# Tuning a minibinder against a lactoylglutathione lyase family enzyme

The target is a catechol 2,3-dioxygenase-like enzyme of the lactoylglutathione lyase family, from Chitinibacteraceae.

Target sequence: MTWTFDHVSLNASGQQEIARFFGDVLGWQPGYRPDFGFDGQWLYNGEQAAVHLLARPGTTPHVTFAHLAFRTDEAAEAVIERVRDSGYRWQAGRHPDKPAAQIFVELPGGVVLELEAPLTTPTGSPNEPTK

Our 93-residue minibinder starts as: MKVRLFPFTREQRKRLLELVEFAESLGFTVEEDGILKLRYREGPPVAYAPSLDGSSLFGIFLNSLAVNPRDESVPEEVVEKLEEAAEELFSSR

Predicted starting complex, target first:
Amino acid sequence: MTWTFDHVSLNASGQQEIARFFGDVLGWQPGYRPDFGFDGQWLYNGEQAAVHLLARPGTTPHVTFAHLAFRTDEAAEAVIERVRDSGYRWQAGRHPDKPAAQIFVELPGGVVLELEAPLTTPTGSPNEPTK
Amino acid sequence: MKVRLFPFTREQRKRLLELVEFAESLGFTVEEDGILKLRYREGPPVAYAPSLDGSSLFGIFLNSLAVNPRDESVPEEVVEKLEEAAEELFSSR
Repeated sequence: MTWTFDHVSLNASGQQEIARFFGDVLGWQPGYRPDFGFDGQWLYNGEQAAVHLLARPGTTPHVTFAHLAFRTDEAAEAVIERVRDSGYRWQAGRHPDKPAAQIFVELPGGVVLELEAPLTTPTGSPNEPTK
Repeated sequence: MKVRLFPFTREQRKRLLELVEFAESLGFTVEEDGILKLRYREGPPVAYAPSLDGSSLFGIFLNSLAVNPRDESVPEEVVEKLEEAAEELFSSR
């Protein structure tokens, strides 16, 4: 199994101006973005959403690095076990659009990685309508 | 033991405190350092979730509880009770 670079996430206030820069200079335009429950934009290099903007409050443009993201076809359950065994701080959640886990881990010094891997078996109860 | 993920909605996030209180009744203790961890007795962390105070080490809200015990660190029955409580609290009603 191999790992593929998926995207860079950036924290951005005044994000329309930031997105315009990527559009004007790199040709990367906003496109489809799943509903994560918070605001943001995905900027596309062709079919790849290469940059994810995480919206921060304010109209003044300001950008900071958030995290790097990689994906694999290896089962998420195995990846999570190895992340737990690393001893670093971590969390995992279920991807909103697909049967995959999003796994966040902090490296020494504060760099955050996002690891995406497919879930091979159901975990927990699926979301069901409220009554 | 196999890892389990229990996603919850933004509205269900408030129920995480109920889960923690139940977990404490089973013998877990809570530890927070930018994320929430549940330990059983003197063992390594068994479960991981967003901090109760609304802070986030990762700069985003991951609305999910992960239960991922190391082998032999906690009785299987205790893990099962924690997982059953998570299913009940975080499933849709």

The site centers on target strands carrying W90, Q91, A92 and F104. Around them lie a helix bearing I80 and R84, the loop holding F38, and the C-terminal tail.

Every structure and binding outcome here is a computed estimate, with nothing measured. Each trial mutates the best binder so far, called the reference.

## Trial 1: A66->V

Binder A66 sits on a strand, just grazing target A92. Predicted affinity after A66->V improves, making this the reference. Valine packs against target W90 and A92, probably filling space that alanine leaves empty, and its branched shape suits a strand.

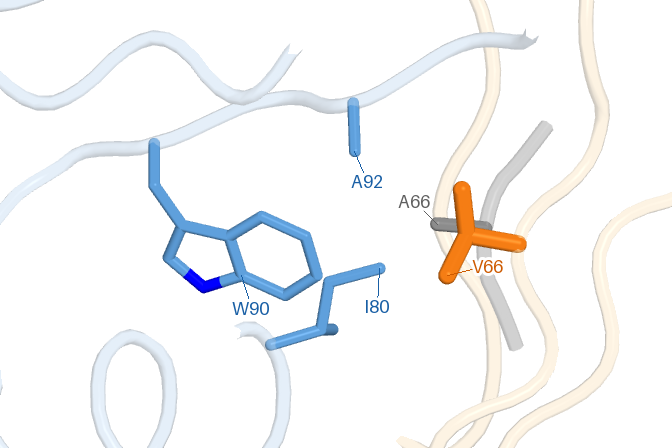
A66->V beside target I80, W90 and A92, with the old side chain gray, the new one orange and target residues blue. These views use one predicted model apiece and draw its polar contacts as dashes; the text goes by what most predictions agree on, which may be fewer bonds.

## Trial 2: F90->K

The binder's helical F90 makes a backbone hydrogen bond to target S125. The predicted call on F90->K is much weaker binding, with no reliable pose. Lysine could make the same backbone bond, so the contacts don't explain this. Perhaps the ring supports the binder's own fold.

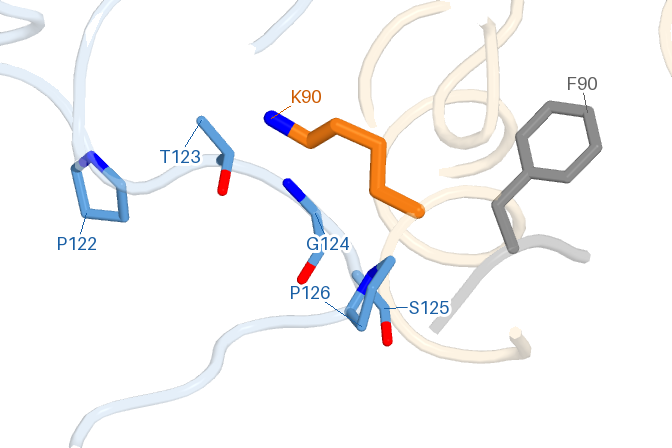
F90->K overlaid on the reference pose, near target P122 through P126.

## Trial 3: F58->Y

Binder loop residue F58 nestles among target R89, W90, F104, V105, E106 and V112. Bearing F58->Y, the binder is expected to bind about as strongly, so phenylalanine stays. Tyrosine retains only F104, E106 and V112, while binder D33 gains a salt bridge to target R89, which may compensate.

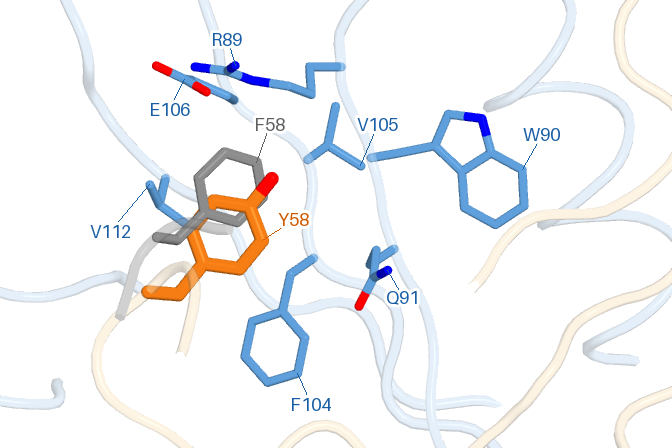
F58->Y among target R89, W90, F104, E106 and V112.

## Trial 4: M1->R and T9->F

In the binder's loops, M1 brushes target E81 and T9 has no consistent partner. Modelled affinity after both mutations stands far below the reference's, and no convincing pose emerges. Such sparse starting contacts explain little, and either change could be responsible.

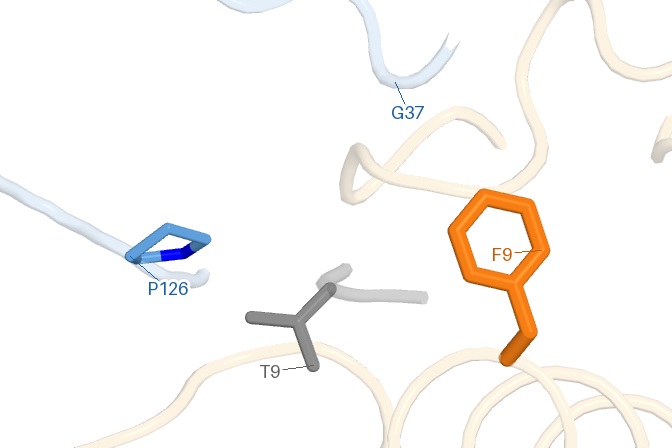
T9->F overlaid on the reference pose, near target G37 and P126.

## Trial 5: L5->Y and P69->T

Binder strand residue L5 rests against target G93 and L119 and hydrogen-bonds backbone to backbone with G124. The binder's P69, in a loop, bonds to target R84 through its backbone. The pair is predicted to hurt binding badly, leaving the pose uncertain. Tyrosine may crowd leucine's space, or losing proline may loosen the loop.

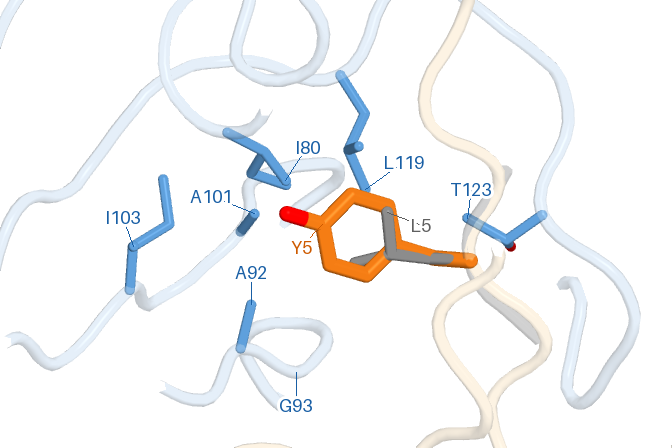
L5->Y overlaid on the reference pose, near target A92, G93, A101 and L119.

## Trial 6: P7->Y and I35->D

Binder P7, on the first strand, lies against target R94, and loop residue I35 against target Q91. Computed affinity after these mutations is reduced. Both replacements keep those partners, but binder L5 loses target G93, and binder L57 loses target W90 and its backbone bond to Q91. A shift in how the binder sits may be the cost.

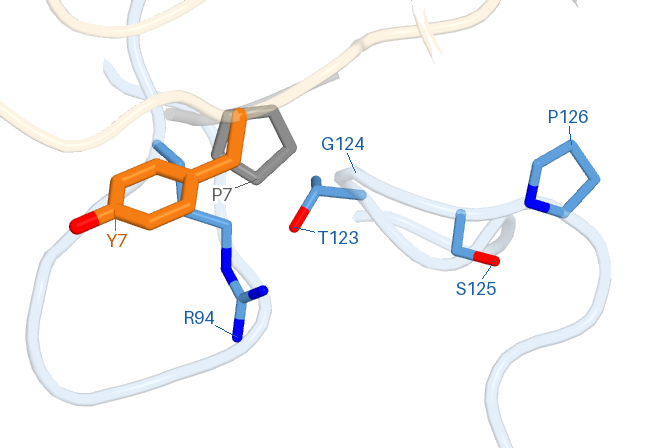
P7->Y near target R94 and T123 through P126.

## Trial 7: F6->M and S91->Q

Binder strand residue F6 skims target G124, and loop residue S91 skims target G124 and S125. The predicted call is a large loss of binding, with no dependable pose. These faint contacts can't account for it, though F6 might help hold the binder together.

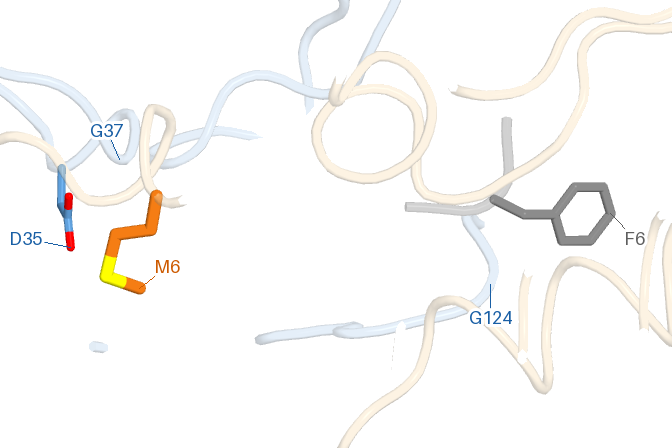
F6->M overlaid on the reference pose, near target D35, G37 and G124.

## Trial 8: K2->N and L57->F

Both are binder loop positions. K2 touches target T121, while L57 meets target R89, W90 and Q91. With both mutations, the binder is expected to bind with much the same strength, and the reference holds.

Asparagine lets go of T121. The new ring touches target R89, W90 and E106, but binder F58 loses R89, W90 and V105. The neighboring rings seem to compete for one surface.

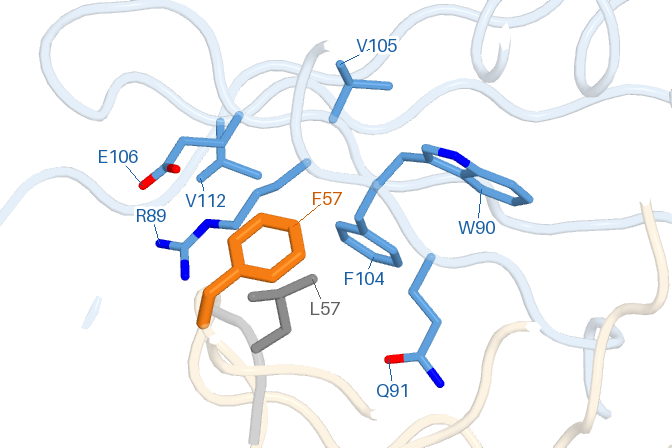
L57->F beside target R89, W90, Q91 and E106.

## Trial 9: P7->S and F58->M

Binder P7 leans on target R94, and F58 fills the patch around target F104. Predicted affinity after this pair stands below the reference's. Serine adds hydrogen bonds to target S125, but methionine keeps only target F104 and V112. Losing the broad ring, proline's rigidity, or both may outweigh the new bonds.

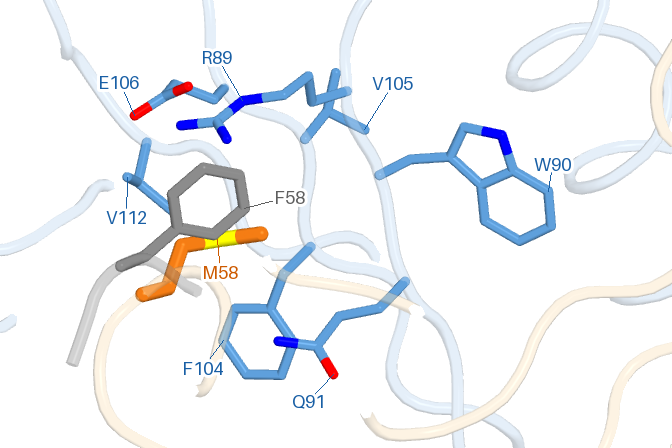
F58->M among target W90, F104, E106 and V112.

## Trial 10: E32->D and N68->V

Binder strand residue E32 has no lasting target contact, while loop residue N68 packs against and hydrogen-bonds to target R84. The pair is predicted to help binding, and both enter the reference.

Valine keeps the backbone bond to R84 and adds packing against target I80 and W90, suggesting that this spot suits a nonpolar group. D32 stays off the target, though its contribution isn't isolated.

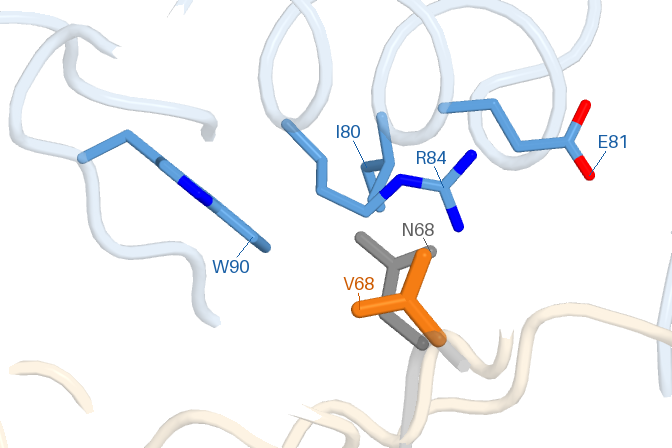
N68->V among target I80, E81, R84 and W90.

## Trial 11: E87->L and S91->L

The binder's helical E87 grazes target G124 and S125, and S91 now has no regular partner. Modelled affinity after these mutations is essentially unchanged, so neither is kept. L87 only brushes S125 and L91 finds no stable contact, so the added hydrophobic surface probably has little to bury against.

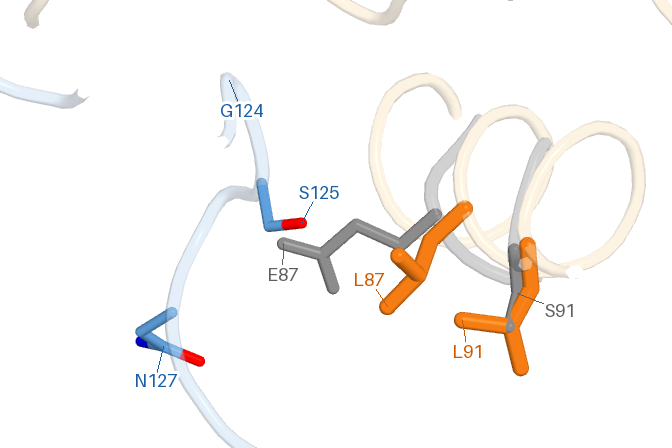
E87->L and S91->L near target G124, S125 and N127.

## Trial 12: I35->D and I60->L

Binder I35 touches target R89 and Q91, while loop residue I60 sits against target F38, L54 and F104. The predicted call is no real change, and the reference stays. Leucine keeps the same hydrophobic partners, and aspartate forms a salt bridge with R89. Tolerance of aspartate here points to P7->Y as the likelier problem in trial 6, although the background differs.

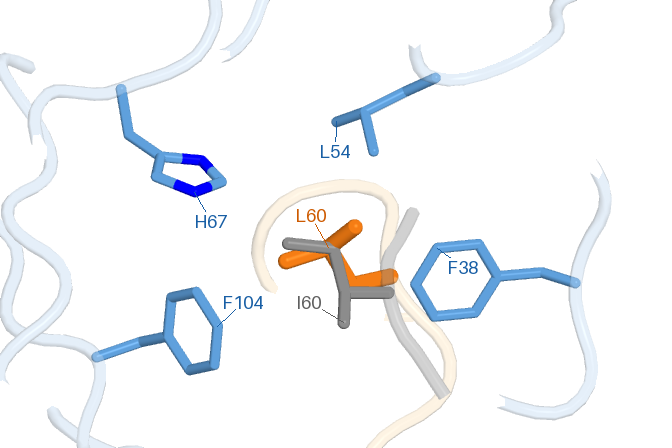
I60->L among target F38, L54, H67 and F104.

## Trial 13: P7->E and V68->I

Binder P7 now contacts target R94 and T123, and V68 contacts target I80, R84 and W90. Bearing both mutations, the binder is expected to bind less strongly. Glutamate loses T123 and makes no salt bridge with R94, while isoleucine trades W90 for target E81. Valine may fit better, but losing proline could also explain the drop.

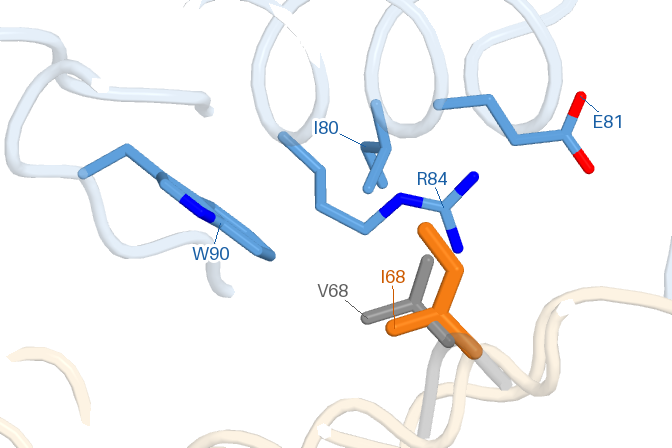
V68->I among target I80, E81, R84 and W90.

## Trial 14: I35->N and S92->I

Binder I35 lies against target R89 and Q91, while loop residue S92 has no settled contact. Predicted affinity after the pair stands about level with the reference's, and neither is adopted. Asparagine only grazes target W90, and I92 finds no partner. The packing at binder position 35 appears dispensable.

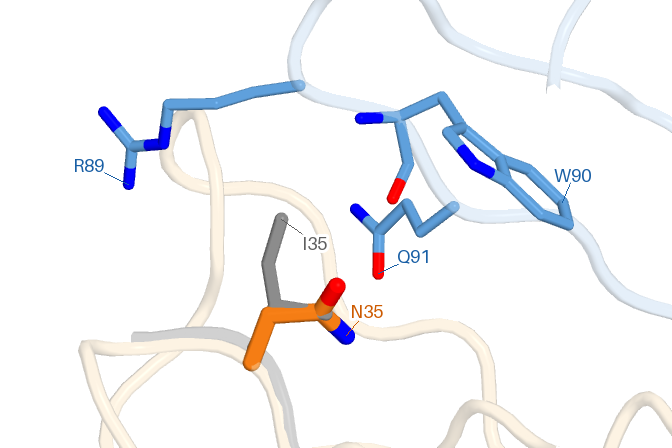
I35->N near target R89, W90 and Q91.

## Trial 15: Y48->L and S92->N

Binder strand residue Y48 covers target R84 and W90, while S92 remains free of the target. In the prediction, these mutations make little difference to binding, so the reference stands. Leucine gives up R84 but keeps W90, which may be enough. N92 merely brushes target P126 and N127.

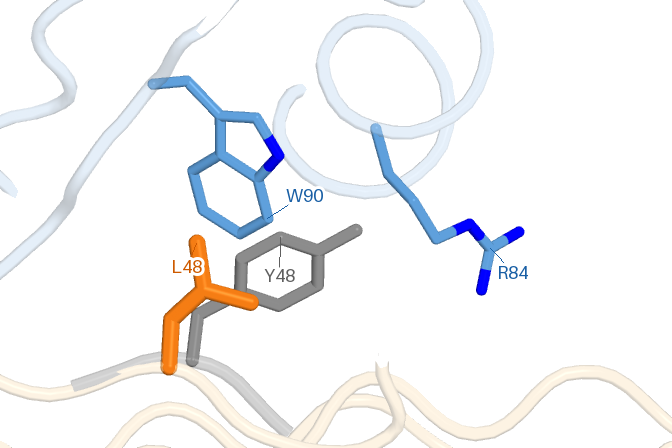
Y48->L beside target R84 and W90.

## Trial 16: V68->E and F90->S

Binder V68 sits among target I80, R84 and W90, while binder F90 has no persistent contact in this reference. Computed affinity after the pair is sharply reduced. Glutamate gains a salt bridge to R84 but loses I80 and W90, and serine just skims target G124. Lost nonpolar packing may matter, yet trial 2 suggests that removing F90 could be enough by itself.

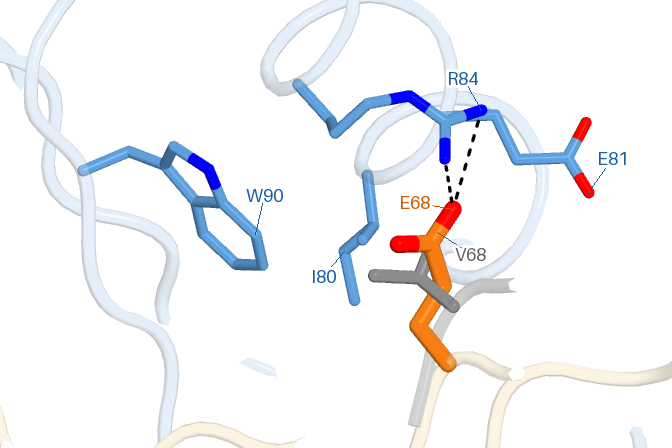
V68->E among target I80, E81, R84 and W90.

## Trial 17: P44->E and L57->P

In the binder's loops, P44 has no steady partner, while L57 touches target Q91 and bonds to it through the backbone. The predicted call is stronger binding, and both mutations are kept.

Proline gives up Q91 and rests against target R89. Binder G59 gains a backbone bond to target R56, and binder N63 reaches target G93. Proline may hold this loop in a useful shape, though E44, still off the target, could contribute indirectly.

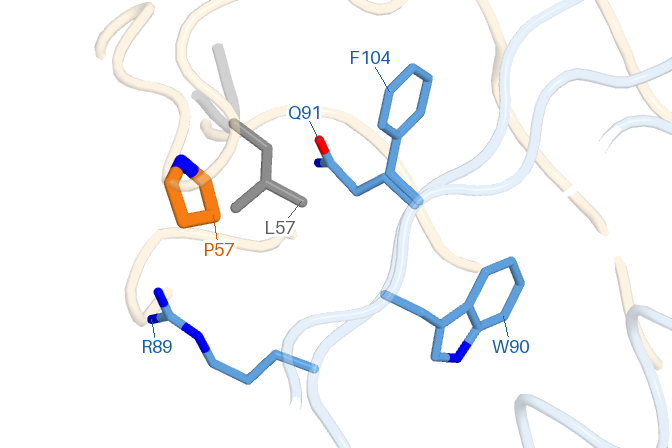
L57->P beside target R89, W90, Q91 and F104.

## What this target wants

The best design combines E32->D, P44->E, L57->P, A66->V and N68->V. It has a confidently modelled interface and is predicted to bind far better than the start.

Final sequence: MKVRLFPFTREQRKRLLELVEFAESLGFTVEDDGILKLRYREGEPVAYAPSLDGSSPFGIFLNSLVVVPRDESVPEEVVEKLEEAAEELFSSR

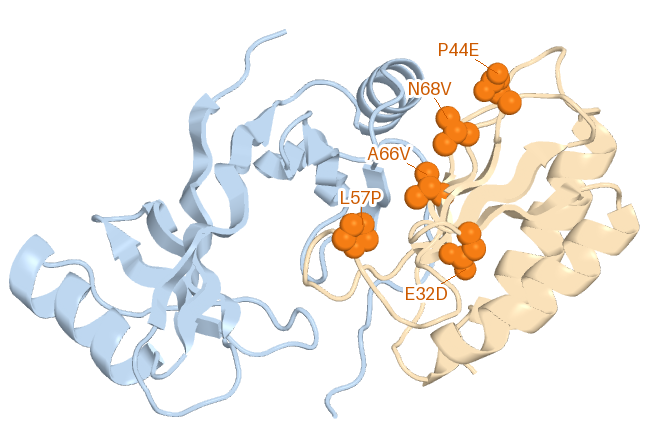
The whole final complex, with the target pale blue, the binder pale orange and side chains that differ from the start as orange spheres.

The predictions favor compact nonpolar side chains against target I80, W90 and A92, supplied by binder V66 and V68. Only valine at 66 is shown to help on its own. Around target F104, they favor an aromatic ring at binder 58 and isoleucine or leucine at 60, with proline at 57 a plausible support. Binder 48 accepts tyrosine or leucine against target W90, and 35 tolerates polar residues.

They also favor keeping binder P7 against target R94, since every variant replacing it fares worse, though always alongside another mutation. Similar caution applies to binder L5, F6 and P69. Avoid replacing binder F90 with a polar residue, despite its scant target contact, and avoid trading nonpolar packing for a salt bridge or extra hydrogen bonds, which brings no predicted gain in these trials.